# Antibody Fv variants against the Ermolyevavirinae tape measure chaperone

The starting design was an antibody Fv that sat along one helix of the tape measure chaperone from Ermolyevavirinae, holding it mainly through the heavy-chain loops.

Target sequence, possibly a single domain: MQLGEKPDPKRMPIDFSDFPPLVRDAIEIFNRLGDRYTSTDLGPLYIGKDISTLDFLYNIYEIHDVEDRKLTLEIVQHLDSKIVKQAVSKWKTEAKKLKNKAKHH

Starting design: VH: QVQLVQSGAEVKKPGASVKVSCKASGYSRTILQINWVRQATGQGLEWMGWIFLVLGDTGYAQKFQGRVTMTRNTSISTAYMELSSLRSEDTAVYYCARLLTSISIDDDDYWGQGTTVTVSS VL: QSVLTQPPSVSAAPGQKVTISCSGSSSNIGAFGVSWYQQLPGTAPKLLIYDDNKRASGIPDRFSGSKSGTSATLGITGLQTGDEADYYCGTEDASEFLAWVFGGGTKLTVL

This is the structural model for those sequences.
Amino acid sequence: MQLGEKPDPKRMPIDFSDFPPLVRDAIEIFNRLGDRYTSTDLGPLYIGKDISTLDFLYNIYEIHDVEDRKLTLEIVQHLDSKIVKQAVSKWKTEAKKLKNKAKHH
Amino acid sequence: QVQLVQSGAEVKKPGASVKVSCKASGYSRTILQINWVRQATGQGLEWMGWIFLVLGDTGYAQKFQGRVTMTRNTSISTAYMELSSLRSEDTAVYYCARLLTSISIDDDDYWGQGTTVTVSS
Amino acid sequence: QSVLTQPPSVSAAPGQKVTISCSGSSSNIGAFGVSWYQQLPGTAPKLLIYDDNKRASGIPDRFSGSKSGTSATLGITGLQTGDEADYYCGTEDASEFLAWVFGGGTKLTVL
């Protein structure tokens, strides 16, 4: 896995057995949003989902109530922010290793 | 109105465990992240950790790592906090709360009424 | 010892103004919105201010909040005896995902 890459969603187990349909839809919507990256000296770094298609996805999933849209967005933001924090943390660790490696060469 | 309703007071002996529940009730909103905060008599607020009800993932304050376990039952919108190896200094009121964080979409916060846990020999 | 530093107590007469400070760091107050809570004796905390300067629903405009750098301030004007309470600042901290920190609390006495 390249440094700064989004963690593989297939390796993030999610148990839907007790979730309301809206929660299932929110997770599906999250997975359908586009990925954003920024360039770094260590390669691309994942910086989150592109929410520009969210309104379209709301309509496709028939999520029209404002409160349901707010809940959906909060779920999306939680998932995205956690993944971004993980990617940034991994990037910082690898950058520190390269800095230490350069000192010993 | 949305409310966080907590389980009743507990009296425990040192070395035991306690499990406090926090049920979200109300129509228009589902509380998706629950924080646990405790307060000993005459002391300040102490953050213990969070649980995200959707995934059941958690983040614990370092002080409580290894002693606290936060769980949930999403079908009844209920979060749980279990604290093990209890000591007298764990005597406190335990609150569940929705805190407004960088991922909060609306401006509604909620606090449970508090659960008194007394640890005495 | 709390991560955020507040004075242990402040006092003022009815009708006067008081400010309560909250000092933190670039990893908390400098990075995230600050919340202020009022706690009356025997009750759960009540949100007054969030996101540095926004009043929670039902909070009168004599309560105000501000932030400069890594320091936040709660202002209370027109003090009433019912304002006598403990006041806490709180915010997210960048040490871990969604970590939270509180100030040590400030007891306000209205004399």

All structures and binding outcomes here are computer predictions, not measurements. Binder residues carry H: or L: for the heavy or light chain, target residues have no prefix, and numbering is sequential along each chain.

Target His78 lay at the centre, surrounded by H:Trp50, H:Phe52, H:Ile103 and L:Phe97 and hydrogen-bonded to H:Asp57. On either side, H:Arg98 formed a salt bridge with Glu74 and H:Asp57 with Lys82. H:Leu32, H:Val54 and H:Leu55 covered a hydrophobic flank that included Phe19, Leu71, Ile75 and Leu79. Each mutant was made from and compared with the parent, meaning the best design at that point.

## 1. H:Ser104Phe

H:Ser104Phe, in CDR-H3, made the modelled interaction far weaker. The serine had only grazed Glu74, and the mutant could not be placed reliably on the target. Lost contacts hardly explain this, though the loop may have lacked room for an aromatic ring. The starting design remained the parent.

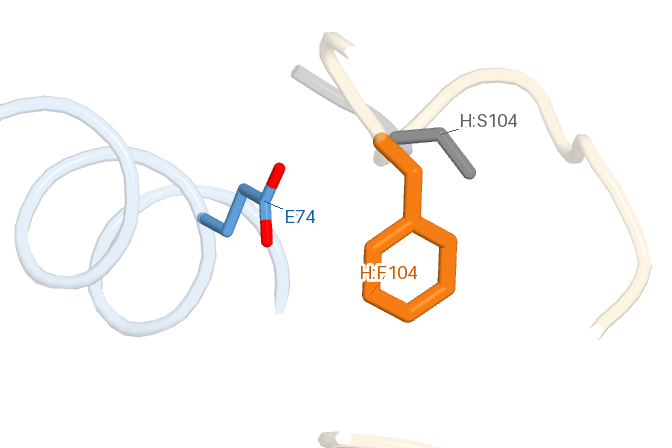
H:Ser104Phe beside Glu74, with the old side chain in gray, the new one in orange and the target in blue. Here and below, any dashes link polar atoms that lie close in one sampled model; the text counts only contacts that most of the models share.

## 2. H:Asp57Thr

H:Asp57Thr, in CDR-H2, was predicted to diminish binding sharply and was dropped. Aspartate had linked His78 and Lys82, whereas the mutant had no dependable binding geometry. Neutral threonine cannot form a salt bridge with lysine, which probably contributed.

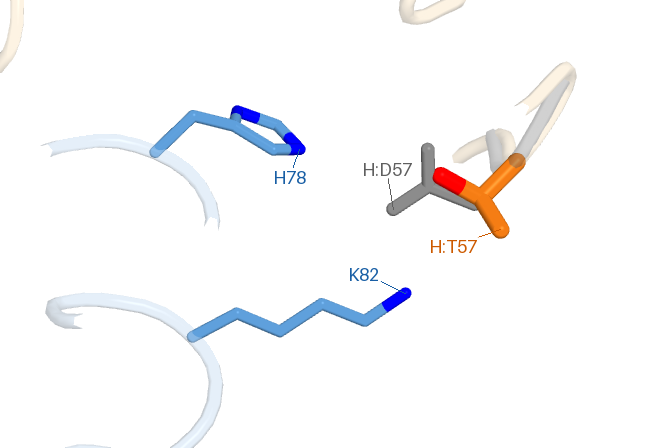
H:Asp57Thr laid onto the parent's pose, with His78 and Lys82.

## 3. H:Leu55Val

Predicted affinity decreased steeply with H:Leu55Val in CDR-H2, so leucine stayed. It had rested against Ile14 and Leu79, and no trustworthy pose emerged without it. Valine is also hydrophobic, but it is shorter and branches nearer the backbone, so it may have failed to reach this patch.

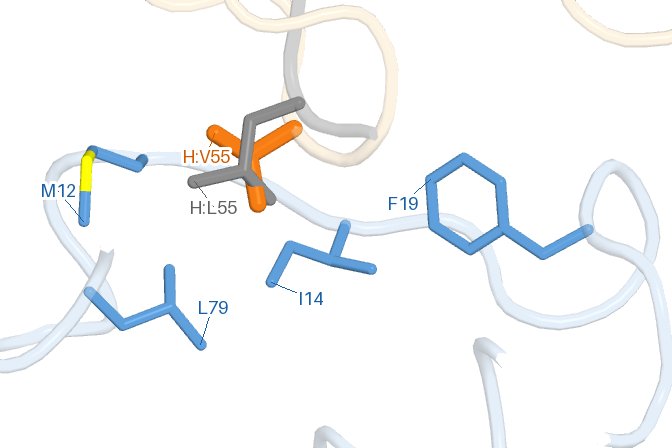
H:Leu55Val with Met12, Ile14, Phe19 and Leu79.

## 4. H:Ile105Val

H:Ile105Val, in CDR-H3, made the modelled interaction stronger. Valine kept isoleucine's contacts with Lys70, Leu73 and Glu74 and added a backbone hydrogen bond to Glu74. The smaller side chain perhaps let the loop settle closer to the helix. Although H:Leu55 lost touch with Leu79 and L:Phe97 with Lys85, this mutant became the parent.

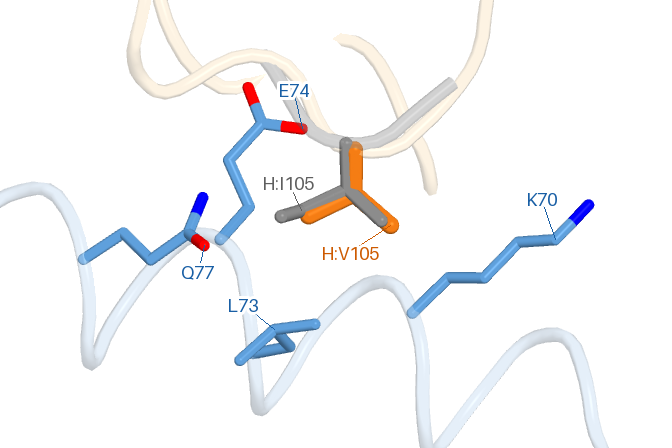
H:Ile105Val with Lys70, Leu73, Glu74 and Gln77.

## 5. L:Ser95Thr

L:Ser95Thr, in CDR-L3, left predicted affinity about the same. Both residues merely brushed Lys85, so the extra methyl group apparently had little to engage at this edge of the interface. The mutation was not kept.

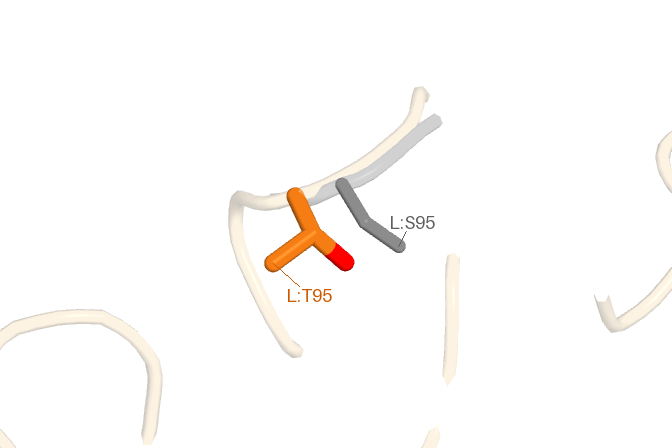
L:Ser95Thr, with no target residue near enough to be drawn.

## 6. H:Asp57Glu

The predicted effect of H:Asp57Glu was negative, and aspartate was retained. Glutamate preserved the His78 hydrogen bond and the Lys82 salt bridge, and also leaned against that lysine. Elsewhere, L:Phe97 regained Lys85 while H:Val54 lost Ile75. Since the charge was unchanged, fitting in the longer side chain may have disturbed the seating of CDR-H2.

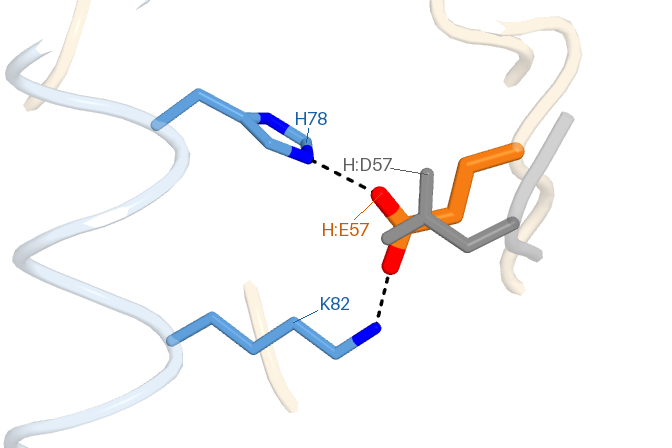
H:Asp57Glu with His78 and Lys82.

## 7. H:Phe52Leu + H:Asp57His + L:Ser95Trp

With H:Phe52Leu + H:Asp57His + L:Ser95Trp, the modelled interaction became much weaker, and all three were discarded. The combination removed the ring lying against Ile75 and His78, took away the acid paired with Lys82, and added bulk near Lys85. No reliable complex was obtained, and the loss could not be assigned to any one mutation.

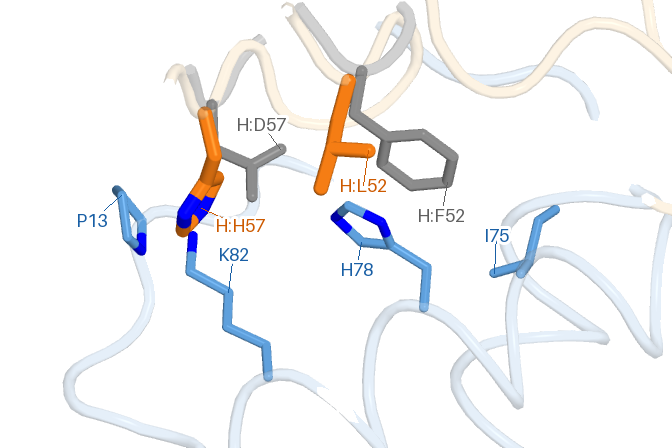
H:Phe52Leu + H:Asp57His laid onto the parent's pose, with Pro13, Ile75, His78 and Lys82.

## 8. H:Val105Asp

H:Val105Asp greatly decreased predicted affinity, leaving the parent unchanged. Valine had nestled among Lys70, Leu73 and Glu74, but the mutant's placement was uncertain. Despite the nearby lysine, a carboxylate was probably a poor match for nonpolar Leu73 and like-charged Glu74.

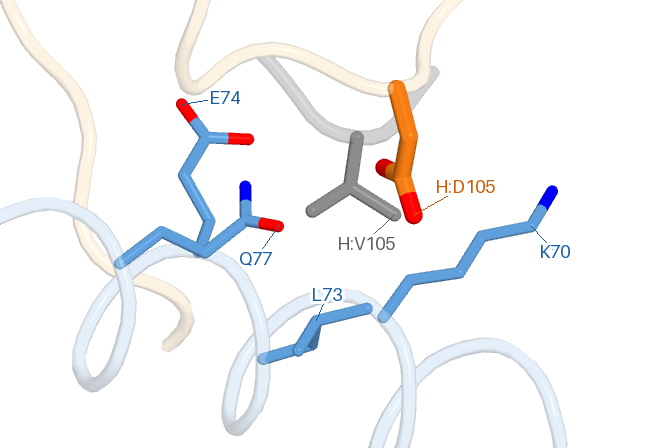
H:Val105Asp laid onto the parent's pose, with Lys70, Leu73, Glu74 and Gln77.

## 9. H:Ile103Leu

The predicted effect of H:Ile103Leu, in CDR-H3, was roughly neutral. Leucine kept the packing and backbone hydrogen bond with Gln77 while trading His78 for Ser81. H:Leu55 recovered Leu79 and L:Phe97 recovered Lys85, but H:Val105 lost its backbone bond to Glu74. These shifts may have cancelled out, and isoleucine stayed.

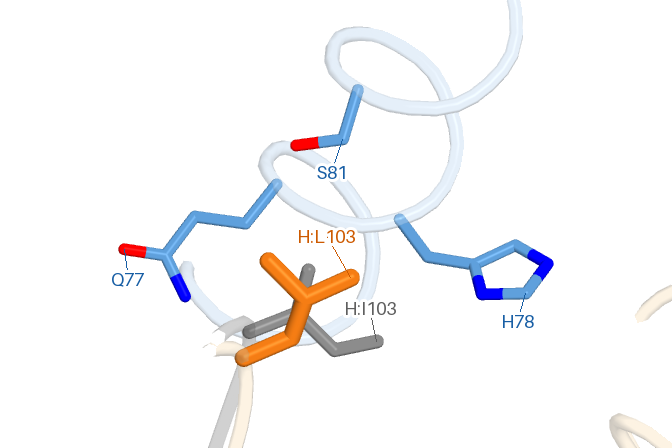
H:Ile103Leu with Gln77, His78 and Ser81.

## 10. H:Asp57Pro + H:Ser104Ala + L:Leu98Thr

H:Asp57Pro + H:Ser104Ala + L:Leu98Thr was predicted to diminish binding severely and was set aside. The serine had been in marginal contact with Glu74 and Gln77, as had the leucine with His78. The mutant gave no credible pose. Losing aspartate's bonds to His78 and Lys82 is a plausible cause, given mutant 2, but the three effects were not separated.

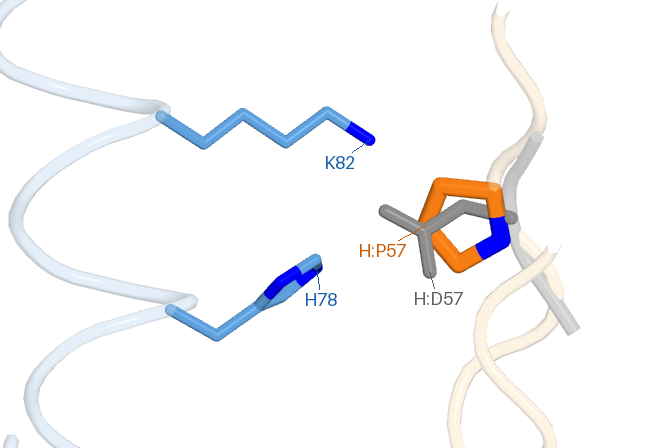
H:Asp57Pro laid onto the parent's pose, with His78 and Lys82.

## 11. H:Leu53Pro

H:Leu53Pro, in CDR-H2, was predicted to boost binding and was carried forward. Leucine had made no consistent target contact, and proline only skimmed Phe19. However, H:Leu55 regained Leu79, and framework residue H:Thr74 came against Phe19. The benefit may therefore have been indirect, with proline's restricted backbone shaping the loop to suit the hydrophobic flank.

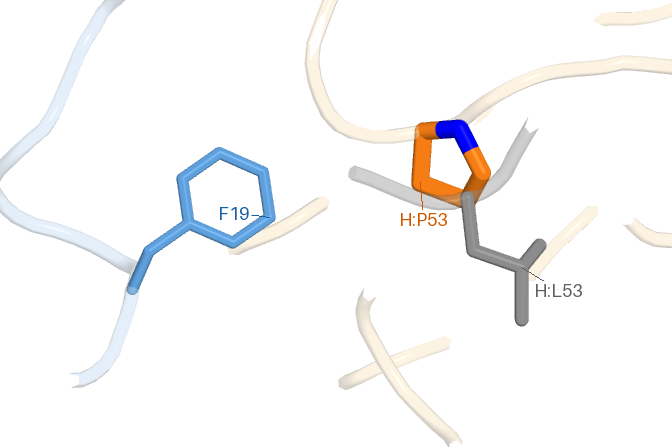
H:Leu53Pro with Phe19.

## 12. L:Phe97Glu

The modelled interaction got weaker with L:Phe97Glu in CDR-L3. Phenylalanine had spanned His78, Ser81, Lys82 and Lys85. Glutamate stayed against both lysines and formed a salt bridge with Lys82, but gave up His78 and Ser81. The new charge pair seemingly could not replace the ring's broad coverage, and the parent kept phenylalanine.

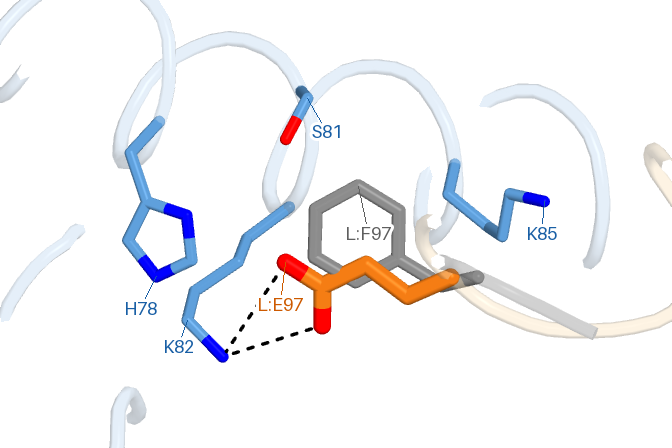
L:Phe97Glu with His78, Ser81, Lys82 and Lys85.

## 13. H:Asp57Trp

H:Asp57Trp had a strongly negative predicted effect and was not adopted. The mutant lacked a well-defined position on the target. A bulky, uncharged indole could not reproduce aspartate's pairing with Lys82 and may also have crowded His78.

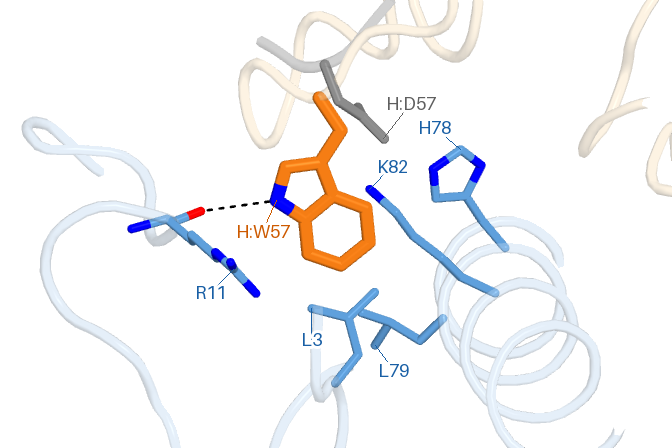
H:Asp57Trp with Leu3, Arg11, His78, Leu79 and Lys82.

## 14. H:Gln33Thr + H:Thr101Ser + L:Ala94Asp

Predicted affinity increased with H:Gln33Thr + H:Thr101Ser + L:Ala94Asp, and all three entered the parent. In CDR-L3, alanine had by this stage only glanced off Lys85, whereas aspartate made a backbone hydrogen bond and a salt bridge with it. H:Thr33 in CDR-H1 lightly touched His78, where glutamine had held no lasting contact. Neither residue at H:101 in CDR-H3 engaged the target steadily. The charge pair offers the most visible explanation, but no mutant tested it alone.

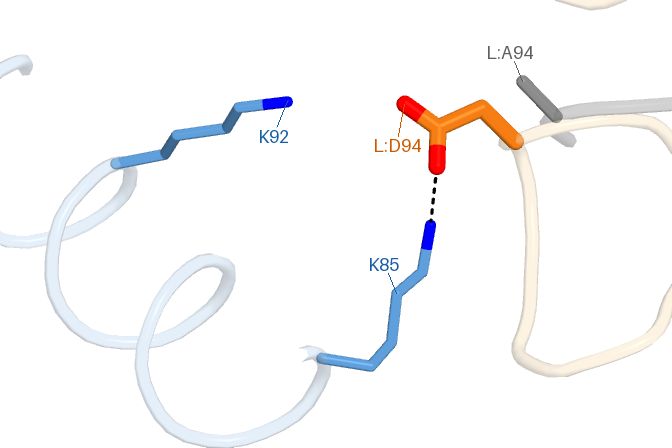
L:Ala94Asp with Lys85 and Lys92.

## 15. H:Thr33His

H:Thr33His had a positive predicted effect, and the mutant became the parent. Threonine had scarcely reached His78. Histidine lay against both Glu74 and His78, hydrogen-bonded to each, and added a backbone bond to Glu74, suggesting that its polar ring suited the space between them.

The surroundings adjusted too. H:Arg29 switched its salt bridge from Glu67 to Asp68, H:Thr30 met Leu71 and H:Phe52 met Glu74, while H:Ile31 released Phe19 and H:Leu55 released Ile14.

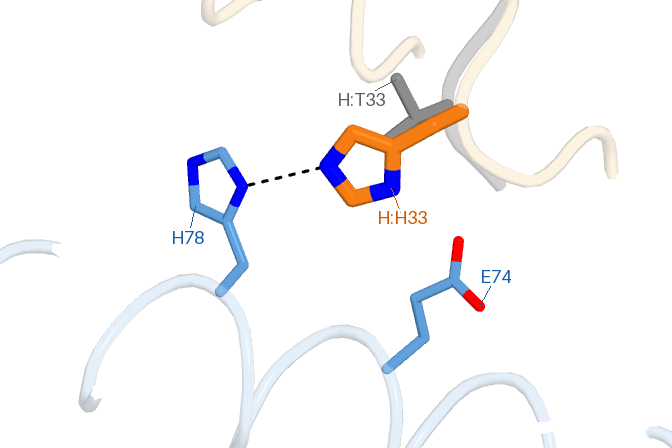
H:Thr33His with Glu74 and His78, the old binder laid onto the new pose.

## 16. H:Leu32Ala + H:His33Thr + H:Asp106Ser

H:Leu32Ala + H:His33Thr + H:Asp106Ser made the modelled interaction far weaker, so the parent stood. In CDR-H1, alanine kept Glu74 but lost Leu71, and threonine retained only a hydrogen bond to His78. In CDR-H3, serine gave up aspartate's salt bridge with Lys70 for a faint contact with Glu74.

CDR-H2 also rearranged its contacts, gaining Val23 and Leu79 while losing some with Leu71, Glu74 and His78. Mutant 15 suggests that removing histidine accounted for part of the decline, but the shares of the other two mutations remained unknown.

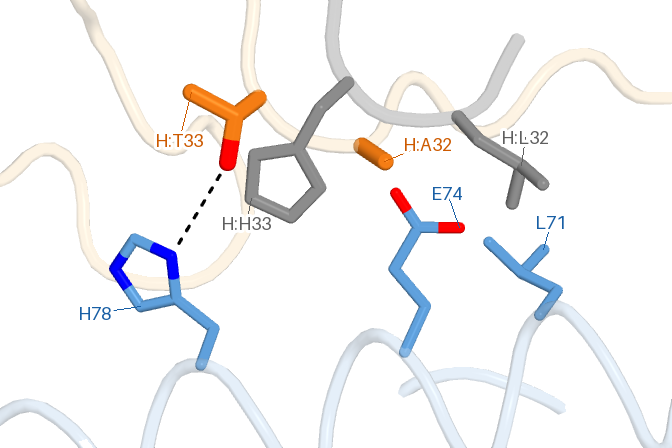
H:Leu32Ala + H:His33Thr with Leu71, Glu74 and His78.

## 17. H:Phe52Tyr

H:Phe52Tyr, in CDR-H2, decreased predicted affinity and was not kept. Tyrosine still met Ile75 and His78 and hydrogen-bonded to the Ile75 backbone, but it lost Leu71 and Glu74, and the pose shifted. H:Val54 gained Val23 and H:Leu55 gained Leu79, while H:Thr30 left Leu71 and H:His33 lost packing and a hydrogen bond with Glu74. Accommodating the hydroxyl probably cost more than its new bond returned.

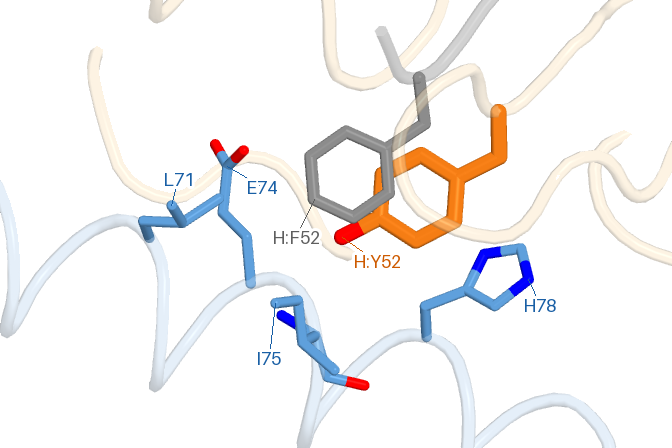
H:Phe52Tyr with Leu71, Glu74, Ile75 and His78.

## The final design and what the predictions favored

Mutant 15 was the best overall, with far stronger predicted binding than the start and a confidently modelled interface. It differed from the start by H:Gln33His + H:Leu53Pro + H:Thr101Ser + H:Ile105Val + L:Ala94Asp.

Final design: VH: QVQLVQSGAEVKKPGASVKVSCKASGYSRTILHINWVRQATGQGLEWMGWIFPVLGDTGYAQKFQGRVTMTRNTSISTAYMELSSLRSEDTAVYYCARLLSSISVDDDDYWGQGTTVTVSS VL: QSVLTQPPSVSAAPGQKVTISCSGSSSNIGAFGVSWYQQLPGTAPKLLIYDDNKRASGIPDRFSGSKSGTSATLGITGLQTGDEADYYCGTEDDSEFLAWVFGGGTKLTVL

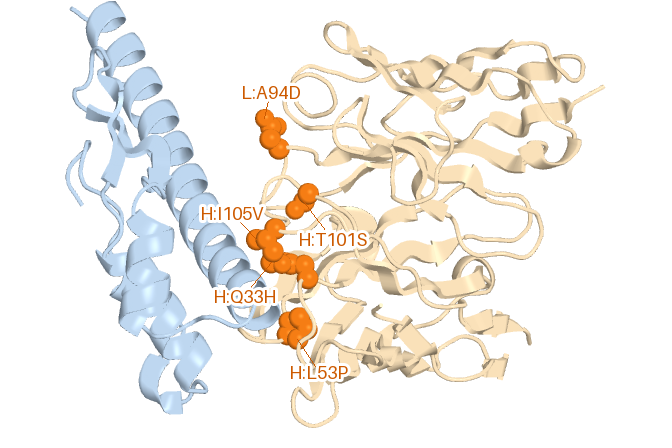
The whole final complex, with the target in pale blue, the binder in pale orange and side chains that differ from the start as orange spheres.

The predictions favored a close fit around target Glu74 and His78. Histidine at H:33 bridged the two, H:Arg98 paired with Glu74, and aromatic rings at H:50, H:52 and L:97 enclosed His78. At H:57, the short acid aspartate outperformed every replacement tried.

Around this core, the preferred design had leucine at H:32 and H:55 on the hydrophobic flank, proline at H:53, a small nonpolar valine at H:105, and isoleucine at H:103, where leucine did about as well. Complementary charges lined the edges, with H:Arg29 at Asp68, H:Asp106 at Lys70 and L:Asp94 at Lys85, although the last kept only its backbone hydrogen bond in the final model and none was tested alone.

The predictions argued against a bulky ring at H:104, an acid at H:105 or L:97, a shorter side chain at H:55, and a hydroxyl on the H:52 ring. They also disfavored gaining a hydrogen bond or salt bridge at the expense of packing around Glu74 and His78.